# Reading a nanobody interface, substitution by substitution

The target is molybdopterin converting factor subunit 1 from Halobacillus, or possibly one domain of it: MLNKILFFAELQEKIGKESVEIDVTGKTVKQVKELMDSEHGLVKVHDAMTAINEEFATSDMVIEKDDVVAFIPPVSGG

The starting binder is a nanobody (VHH): EVQLQASGGGLVQAGGSLRLSCAASRSIASFLQHGWYRQAPGKQRELVASIFYDGYTYYPDSVKGRFAISRDNAENTVYLQMNSLKPEDTAVYYCNTTSFRLEPFWGQGTQVTVSS

Folding the sequences together gives this model.
Amino acid sequence: MLNKILFFAELQEKIGKESVEIDVTGKTVKQVKELMDSEHGLVKVHDAMTAINEEFATSDMVIEKDDVVAFIPPVSGG
Amino acid sequence: EVQLQASGGGLVQAGGSLRLSCAASRSIASFLQHGWYRQAPGKQRELVASIFYDGYTYYPDSVKGRFAISRDNAENTVYLQMNSLKPEDTAVYYCNTTSFRLEPFWGQGTQVTVSS
Repeated sequence: MLNKILFFAELQEKIGKESVEIDVTGKTVKQVKELMDSEHGLVKVHDAMTAINEEFATSDMVIEKDDVVAFIPPVSGG
Repeated sequence: EVQLQASGGGLVQAGGSLRLSCAASRSIASFLQHGWYRQAPGKQRELVASIFYDGYTYYPDSVKGRFAISRDNAENTVYLQMNSLKPEDTAVYYCNTTSFRLEPFWGQGTQVTVSS
């Protein structure tokens, strides 16, 4: 079962896709970011905020079956 | 669900300006992001501007400094101001929005044609 991962702004441009579908069920957010970096060269994903479904997620949260994940560039300034 | 209607396209001379509008069928105050994309014949759809829930905006280098995205929550409308237009900006322009449930919604396109 594949999870959908959405990318926005500079992350979307870097990867060249609006989304990917990949089985990351059981991985933490940190592990998914490591995978996006290693497989797509998406180094800036480590600085991204993460949303899972309707909520922002911490790096230790685990992706569950059917979760939709989004990587959102961090806000500048403050 | 939300319905989006893009408008404001047309024919303009190089160096000119246009303002595109994306009217939403309901409140836009609670969405994760709004974006403008364009697609020229035979090319892949590309992002030209994004505005996020917190006001952060993003532009690719090809339009940075020439295009500006904004929103008016009272009018439920997102705008794209396009200045210093070039023939290579000719495309069908689409607006989208993404909810906090990570569901994208797309409007129909509006044609922009920039002549020399």

The site spans the target's strand residues Phe8, Ala51, Ala70 and Ile72, helical Gln12 and Glu13, and loop residues including Phe56 and Val75. Numbering runs sequentially along each chain, without an antibody scheme. Every structure and binding outcome here is computed, not measured. Each mutant is compared with the parent sequence, the best design up to that point.

## 1. D54N+Y56F

In the binder's CDR2, Asp54 rests against target Val75, while Tyr56 grazes Glu10, Pro73 and Val75. Predicted binding is essentially unchanged, and the parent stays. Both new residues contact Val75, so losing the charge and hydroxyl together seems to matter little.

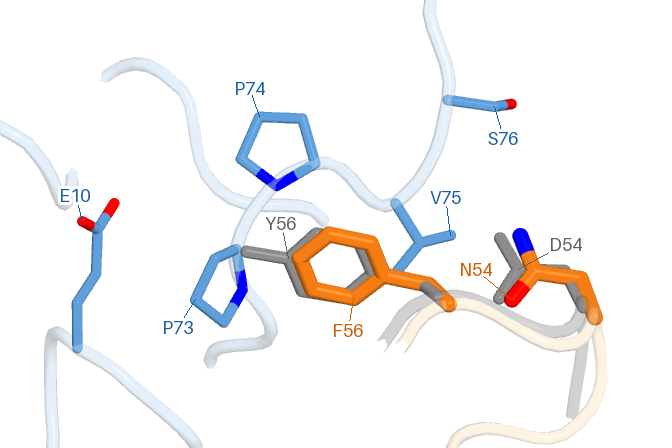
D54N+Y56F near target Glu10, Pro73 and Val75, with old side chains gray, new ones orange and target residues blue. Here and below, any dashes link polar atoms that lie close in one sampled model; only those that persist from model to model count as bonds in the text.

## 2. T98I

Thr98, in CDR3, lies against target Phe8. The calculation strongly disfavors this mutant and cannot place it reliably. Isoleucine might seem a natural partner for an aromatic ring, but it may be too bulky here, or threonine's hydroxyl may support the loop.

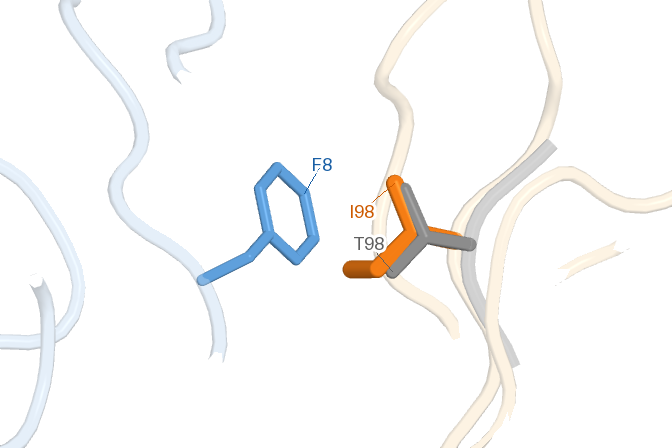
T98I beside target Phe8.

## 3. Y58R+F100I

Binder Tyr58 covers target Ala9, Glu10 and Glu13 and hydrogen-bonds to Glu13; Phe100 only brushes Asn53 and Glu54. The mutant is a far poorer predicted binder, with an uncertain pose. Losing Tyr58 is the likelier cause, despite arginine's charge complementing the glutamates, but the substitutions are not separated.

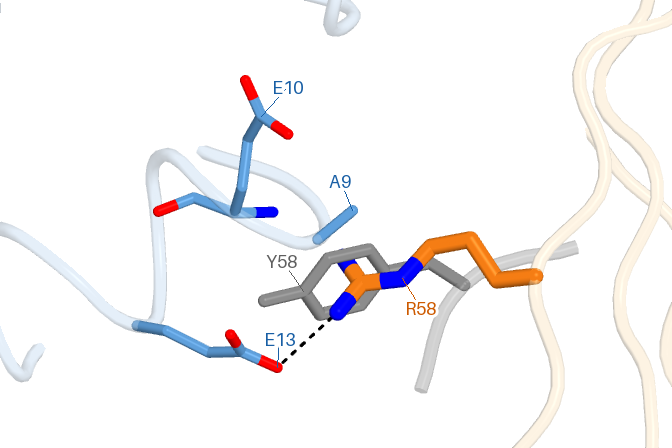
Y58R with target Ala9, Glu10 and Glu13.

## 4. S99T

Ser99, in CDR3, has no stable contact with the target. The mutant is predicted to bind more tightly and becomes the parent sequence. Thr99 makes no stable contact either, so contacts do not explain the gain; its branched side chain may steady the loop.

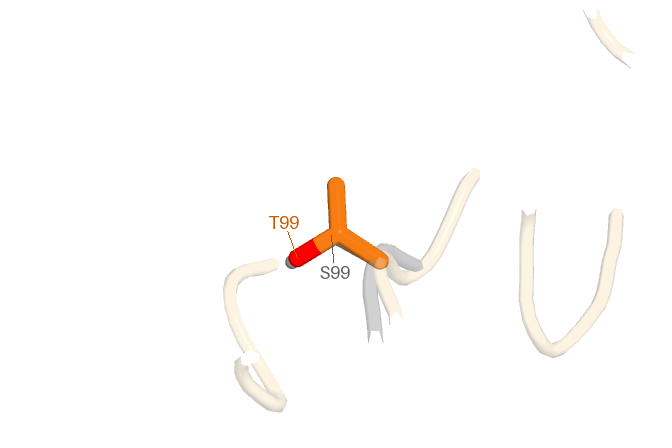
S99T, with no target residue close enough to draw.

## 5. F52Y+Y53F

Binder Phe52 nestles among target Phe8, Ala9, Ile72 and Pro73, and Tyr53 meets target Phe56. Predicted binding is much weaker, and no dependable pose emerges. A hydroxyl added at 52 may be costly in such nonpolar surroundings, though either substitution could be responsible.

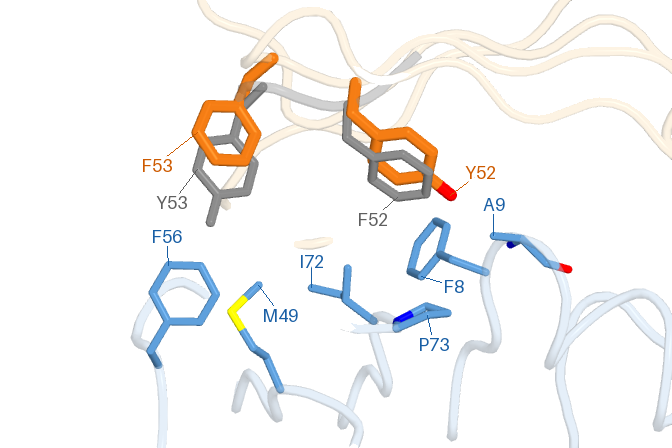
F52Y+Y53F with target residues including Phe8, Phe56 and Ile72.

## 6. Y53Q+Y58L+L102E

Binder Tyr53 touches target Phe56, Tyr58 bonds to Glu13, and Leu102 fills a patch formed by Ala51, Asn53, Val68, Val69 and Ala70. This mutant is heavily disfavored by the calculation, which leaves its placement unresolved. Two rings disappear and a charge faces a largely hydrophobic patch; any of these could hurt.

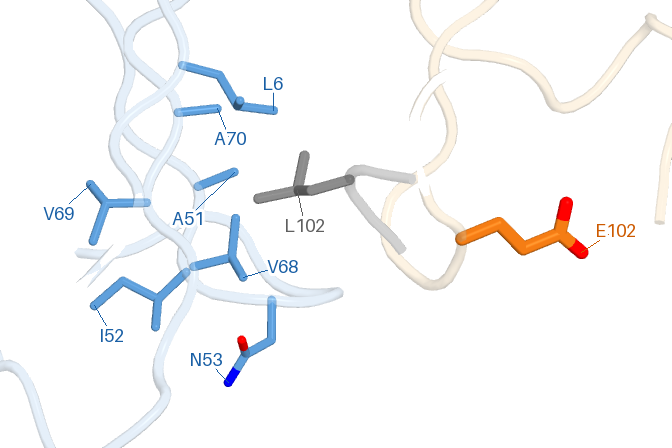
L102E laid onto the earlier design's pose, near target Ala51, Val68 and Ala70.

## 7. D54N

In the current parent, Asp54 only skims target Val75. The mutant is predicted to bind more weakly and is dropped. Asn54 holds no lasting contact, and binder Phe52 and Tyr56 both lose target Pro73, suggesting a small shift in CDR2.

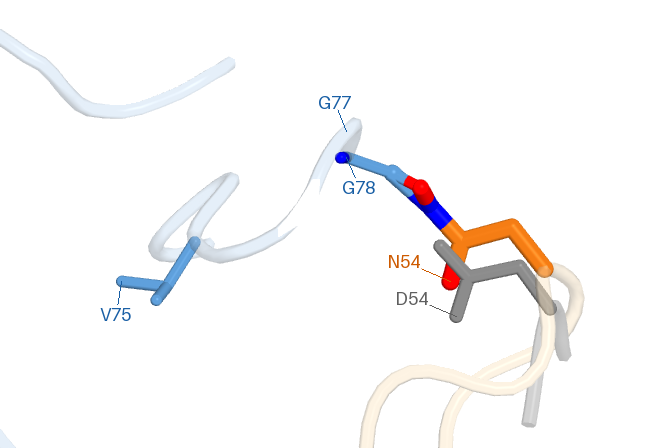
D54N near target Val75, Gly77 and Gly78.

## 8. H34V+Y56G+P104I

Binder Tyr56 leans on target Pro73, whereas His34 and Pro104 have no regular partners on the target. The calculation favors the mutant, and all three substitutions carry forward.

Val34 remains out of contact, Ile104 reaches target Leu6, and Gly56 lies lightly along the target's tail, Val75 to Gly78. Binder Thr57 gains a backbone-to-backbone hydrogen bond with Ser76, and Phe52 trades Pro73 for Val75. Removing the ring may let the tail approach, but this mutant alone cannot assign credit.

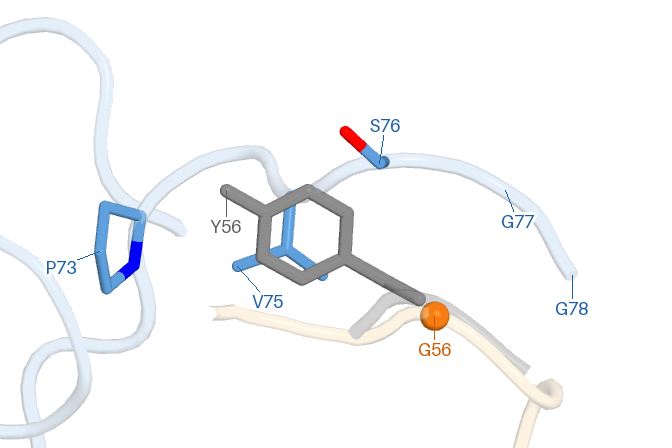
Y56G with target Pro73 and Val75 to Gly78.

## 9. L102I

Leu102 sits in the target patch around Ala51 and Ala70. The isoleucine version is a poorer predicted binder and is set aside. It keeps Asn53, Val68 and Ala70 and picks up Leu6, but loses Ala51 and Val69. Since the two residues are isomers, shape probably matters as well as hydrophobicity.

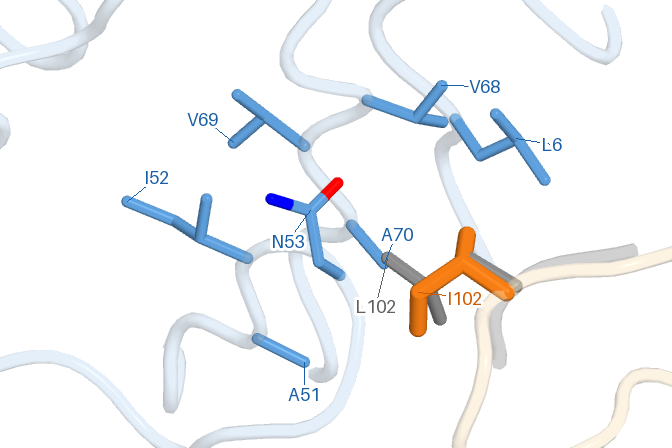
L102I among target Leu6, Ala51, Val69 and Ala70.

## 10. Y53W+D54N

Binder Tyr53 now makes only glancing contact with target Met49 and Phe56, and Asp54 has no steady partner. Tighter binding is predicted, making this mutant the parent sequence. Trp53 settles against both hydrophobic residues, while Asn54 stays unengaged. Better coverage by the ring is a plausible reason, although Y53W is not tested alone.

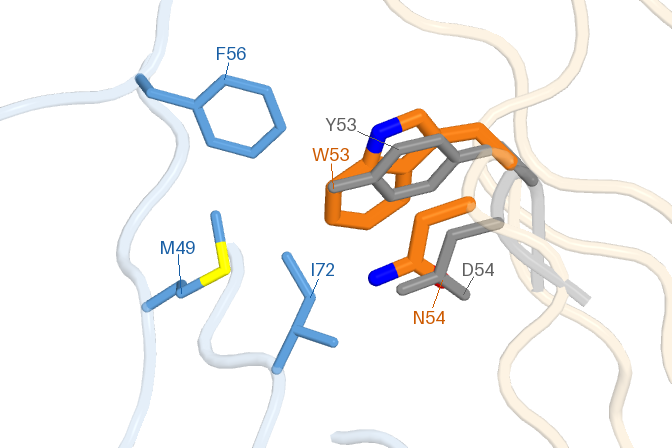
Y53W+D54N with target Met49, Phe56 and Ile72.

## 11. G56Y

Gly56 lightly touches the target's tail. Restoring tyrosine is disfavored by the calculation, so glycine stays. Tyr56 contacts Val75, but binder Phe52 loses that residue, Thr57 loses its bond to Ser76, and Trp106 loses Glu18. This single reversal supports the idea that glycine leaves room for the backbones to pair.

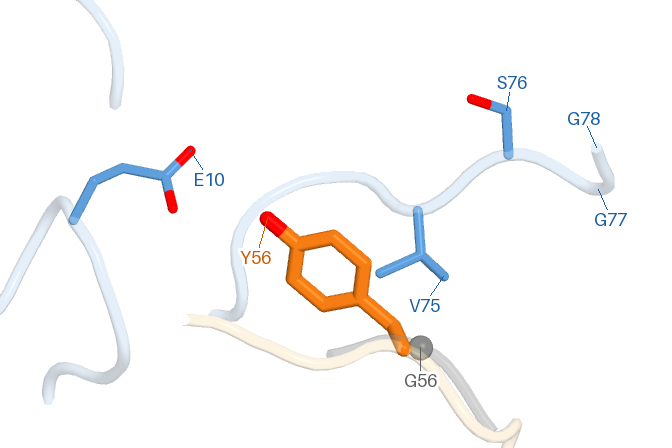
G56Y near target Glu10 and Val75 to Gly78.

## 12. W53F

Binder Trp53 lies against target Met49 and Phe56. The mutant is about level with its parent in predicted binding, and tryptophan is retained. Phe53 reaches the same residues, so either hydrophobic ring appears sufficient. That points to F52Y as the trouble in mutant 5, albeit in a different background.

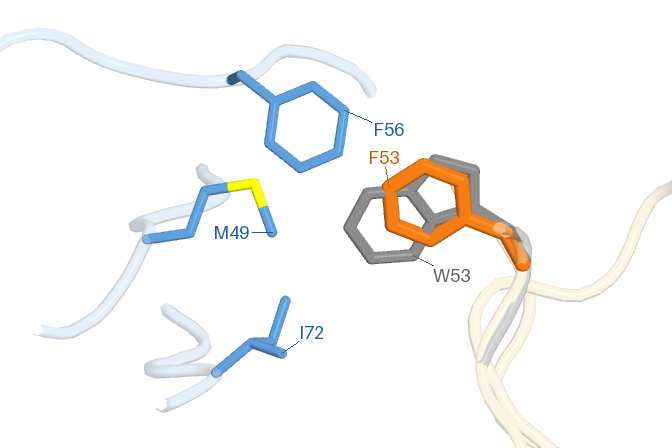
W53F with target Met49, Phe56 and Ile72.

## 13. N54H

Binder Asn54 makes no persistent target contact. Histidine gives a better predicted binder, which takes over as parent. His54 touches Gly78 at the target's C-terminal end, a position the larger ring may reach more easily than aspartate or asparagine.

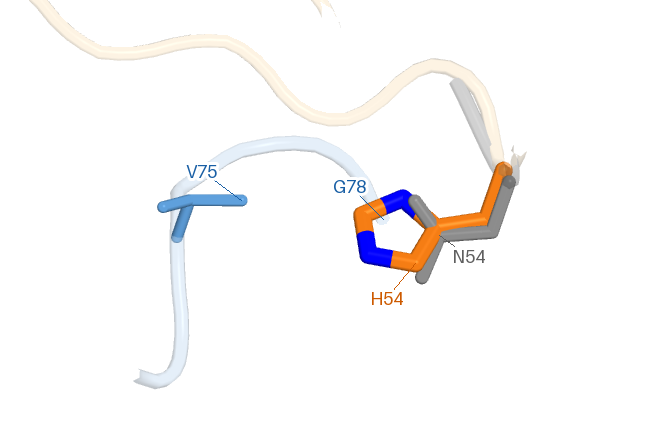
N54H near target Val75 and Gly78.

## 14. L32F+I104R

Leu32, in CDR1, contacts target Phe8, and Ile104 contacts Leu6. The mutant is predicted to bind far more weakly and is discarded.

Yet both new residues touch more of the target. Phe32 meets Phe8, Phe56 and Ile72. Arg104 meets Leu6 and Phe8, hydrogen-bonds to the Phe7 and Glu18 backbones, and forms a salt bridge with Glu18. Meanwhile, binder His54 loses Gly78, and Leu102 loses Ile52 and Val69. One or both bulkier side chains may push the binder out of its better fit.

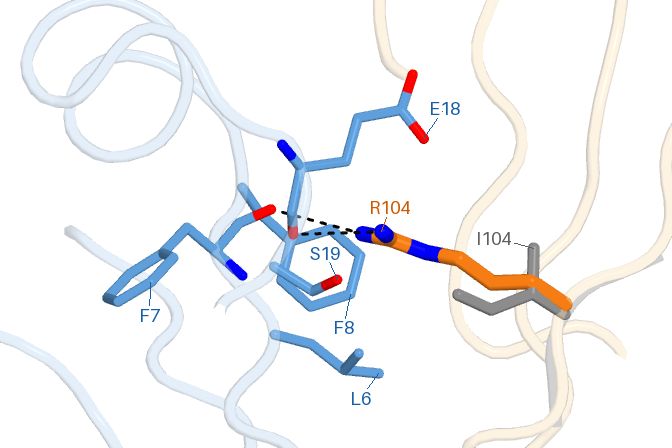
I104R with target Leu6, Phe7, Phe8 and Glu18.

## 15. F100S

Binder Phe100 sits at the fringe of target Asn53 and Glu54. The calculation shows no clear preference, so the parent stands. Ser100 is equally peripheral, suggesting that the ring contributes little and that Y58R was the main problem in mutant 3.

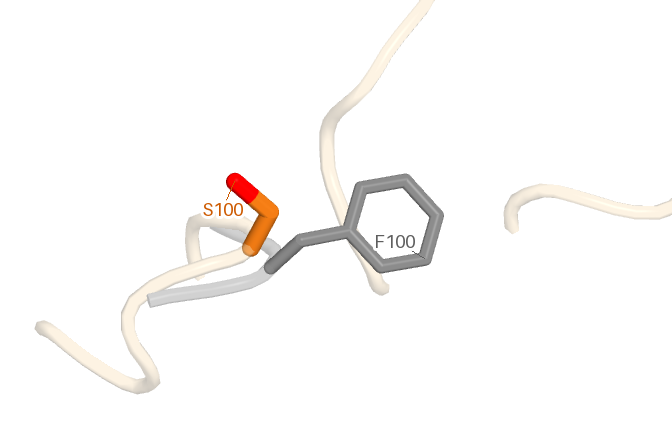
F100S, with no target residue near enough to be shown.

## 16. G56F

Binder Gly56 still lies loosely along target Val75 to Gly78. Weaker binding is predicted for this mutant, and it is not kept. The new ring contacts Pro73, binder Phe52 gains Ala9 and Pro73, and Trp53 gains Ile72. However, Phe52 loses Val75, His54 loses Gly78, and the bond from Thr57 to Ser76 breaks. Like tyrosine, phenylalanine seems to displace the tail.

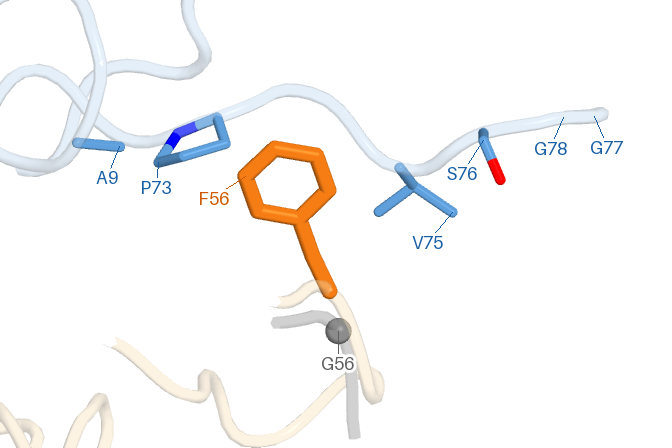
G56F near target Ala9, Pro73 and Val75 to Gly78.

## What the predictions favor against this target

Mutant 13 is the best design, carrying H34V, Y53W, D54H, Y56G, S99T and P104I. It is a far better predicted binder than the start, with a confidently modelled interface.

Its sequence is: EVQLQASGGGLVQAGGSLRLSCAASRSIASFLQVGWYRQAPGKQRELVASIFWHGGTYYPDSVKGRFAISRDNAENTVYLQMNSLKPEDTAVYYCNTTTFRLEIFWGQGTQVTVSS

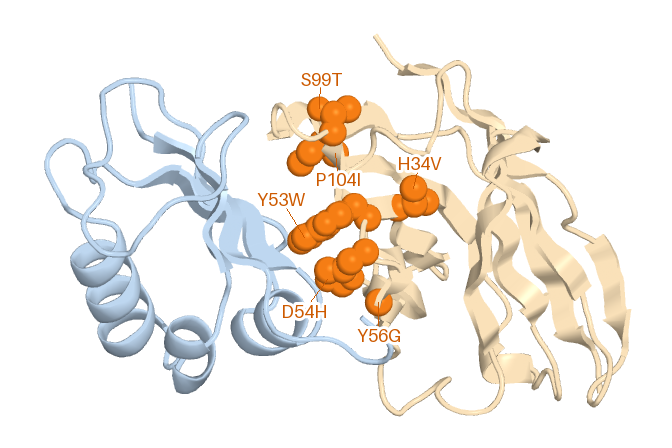
The final complex, with the target pale blue, the binder pale orange and side chains that differ from the start as orange spheres.

The predictions favor closely fitted hydrophobic contacts at the center. Binder Leu32, Gln33, Phe52 and Thr98 surround target Phe8. Leucine at 102 suits the Ala51 and Ala70 patch, tryptophan or phenylalanine at 53 covers Met49 and Phe56, and Ile104 meets Leu6. Along the target's tail, the calculation prefers glycine at 56, which accompanies Thr57's backbone bond to Ser76, and histidine at 54. Threonine is favored at 99 without steady contact, while position 100 tolerates serine.

Polar contacts complete the modelled interface: binder Tyr58 bonds to target Glu13 and Tyr37 to Gln12, while Arg45 and Arg101 form salt bridges with Glu18 and Glu54. Of these, only Tyr58 is varied here.

The predictions argue against aromatic rings at 56 and isoleucine at 98 or 102. With less certainty, because the substitutions came in combinations, they also discourage replacing Tyr58, adding a hydroxyl at 52, placing a charge at 102, or enlarging 32 and 104 together. New contacts appear to be a poor trade when they disturb those already in place.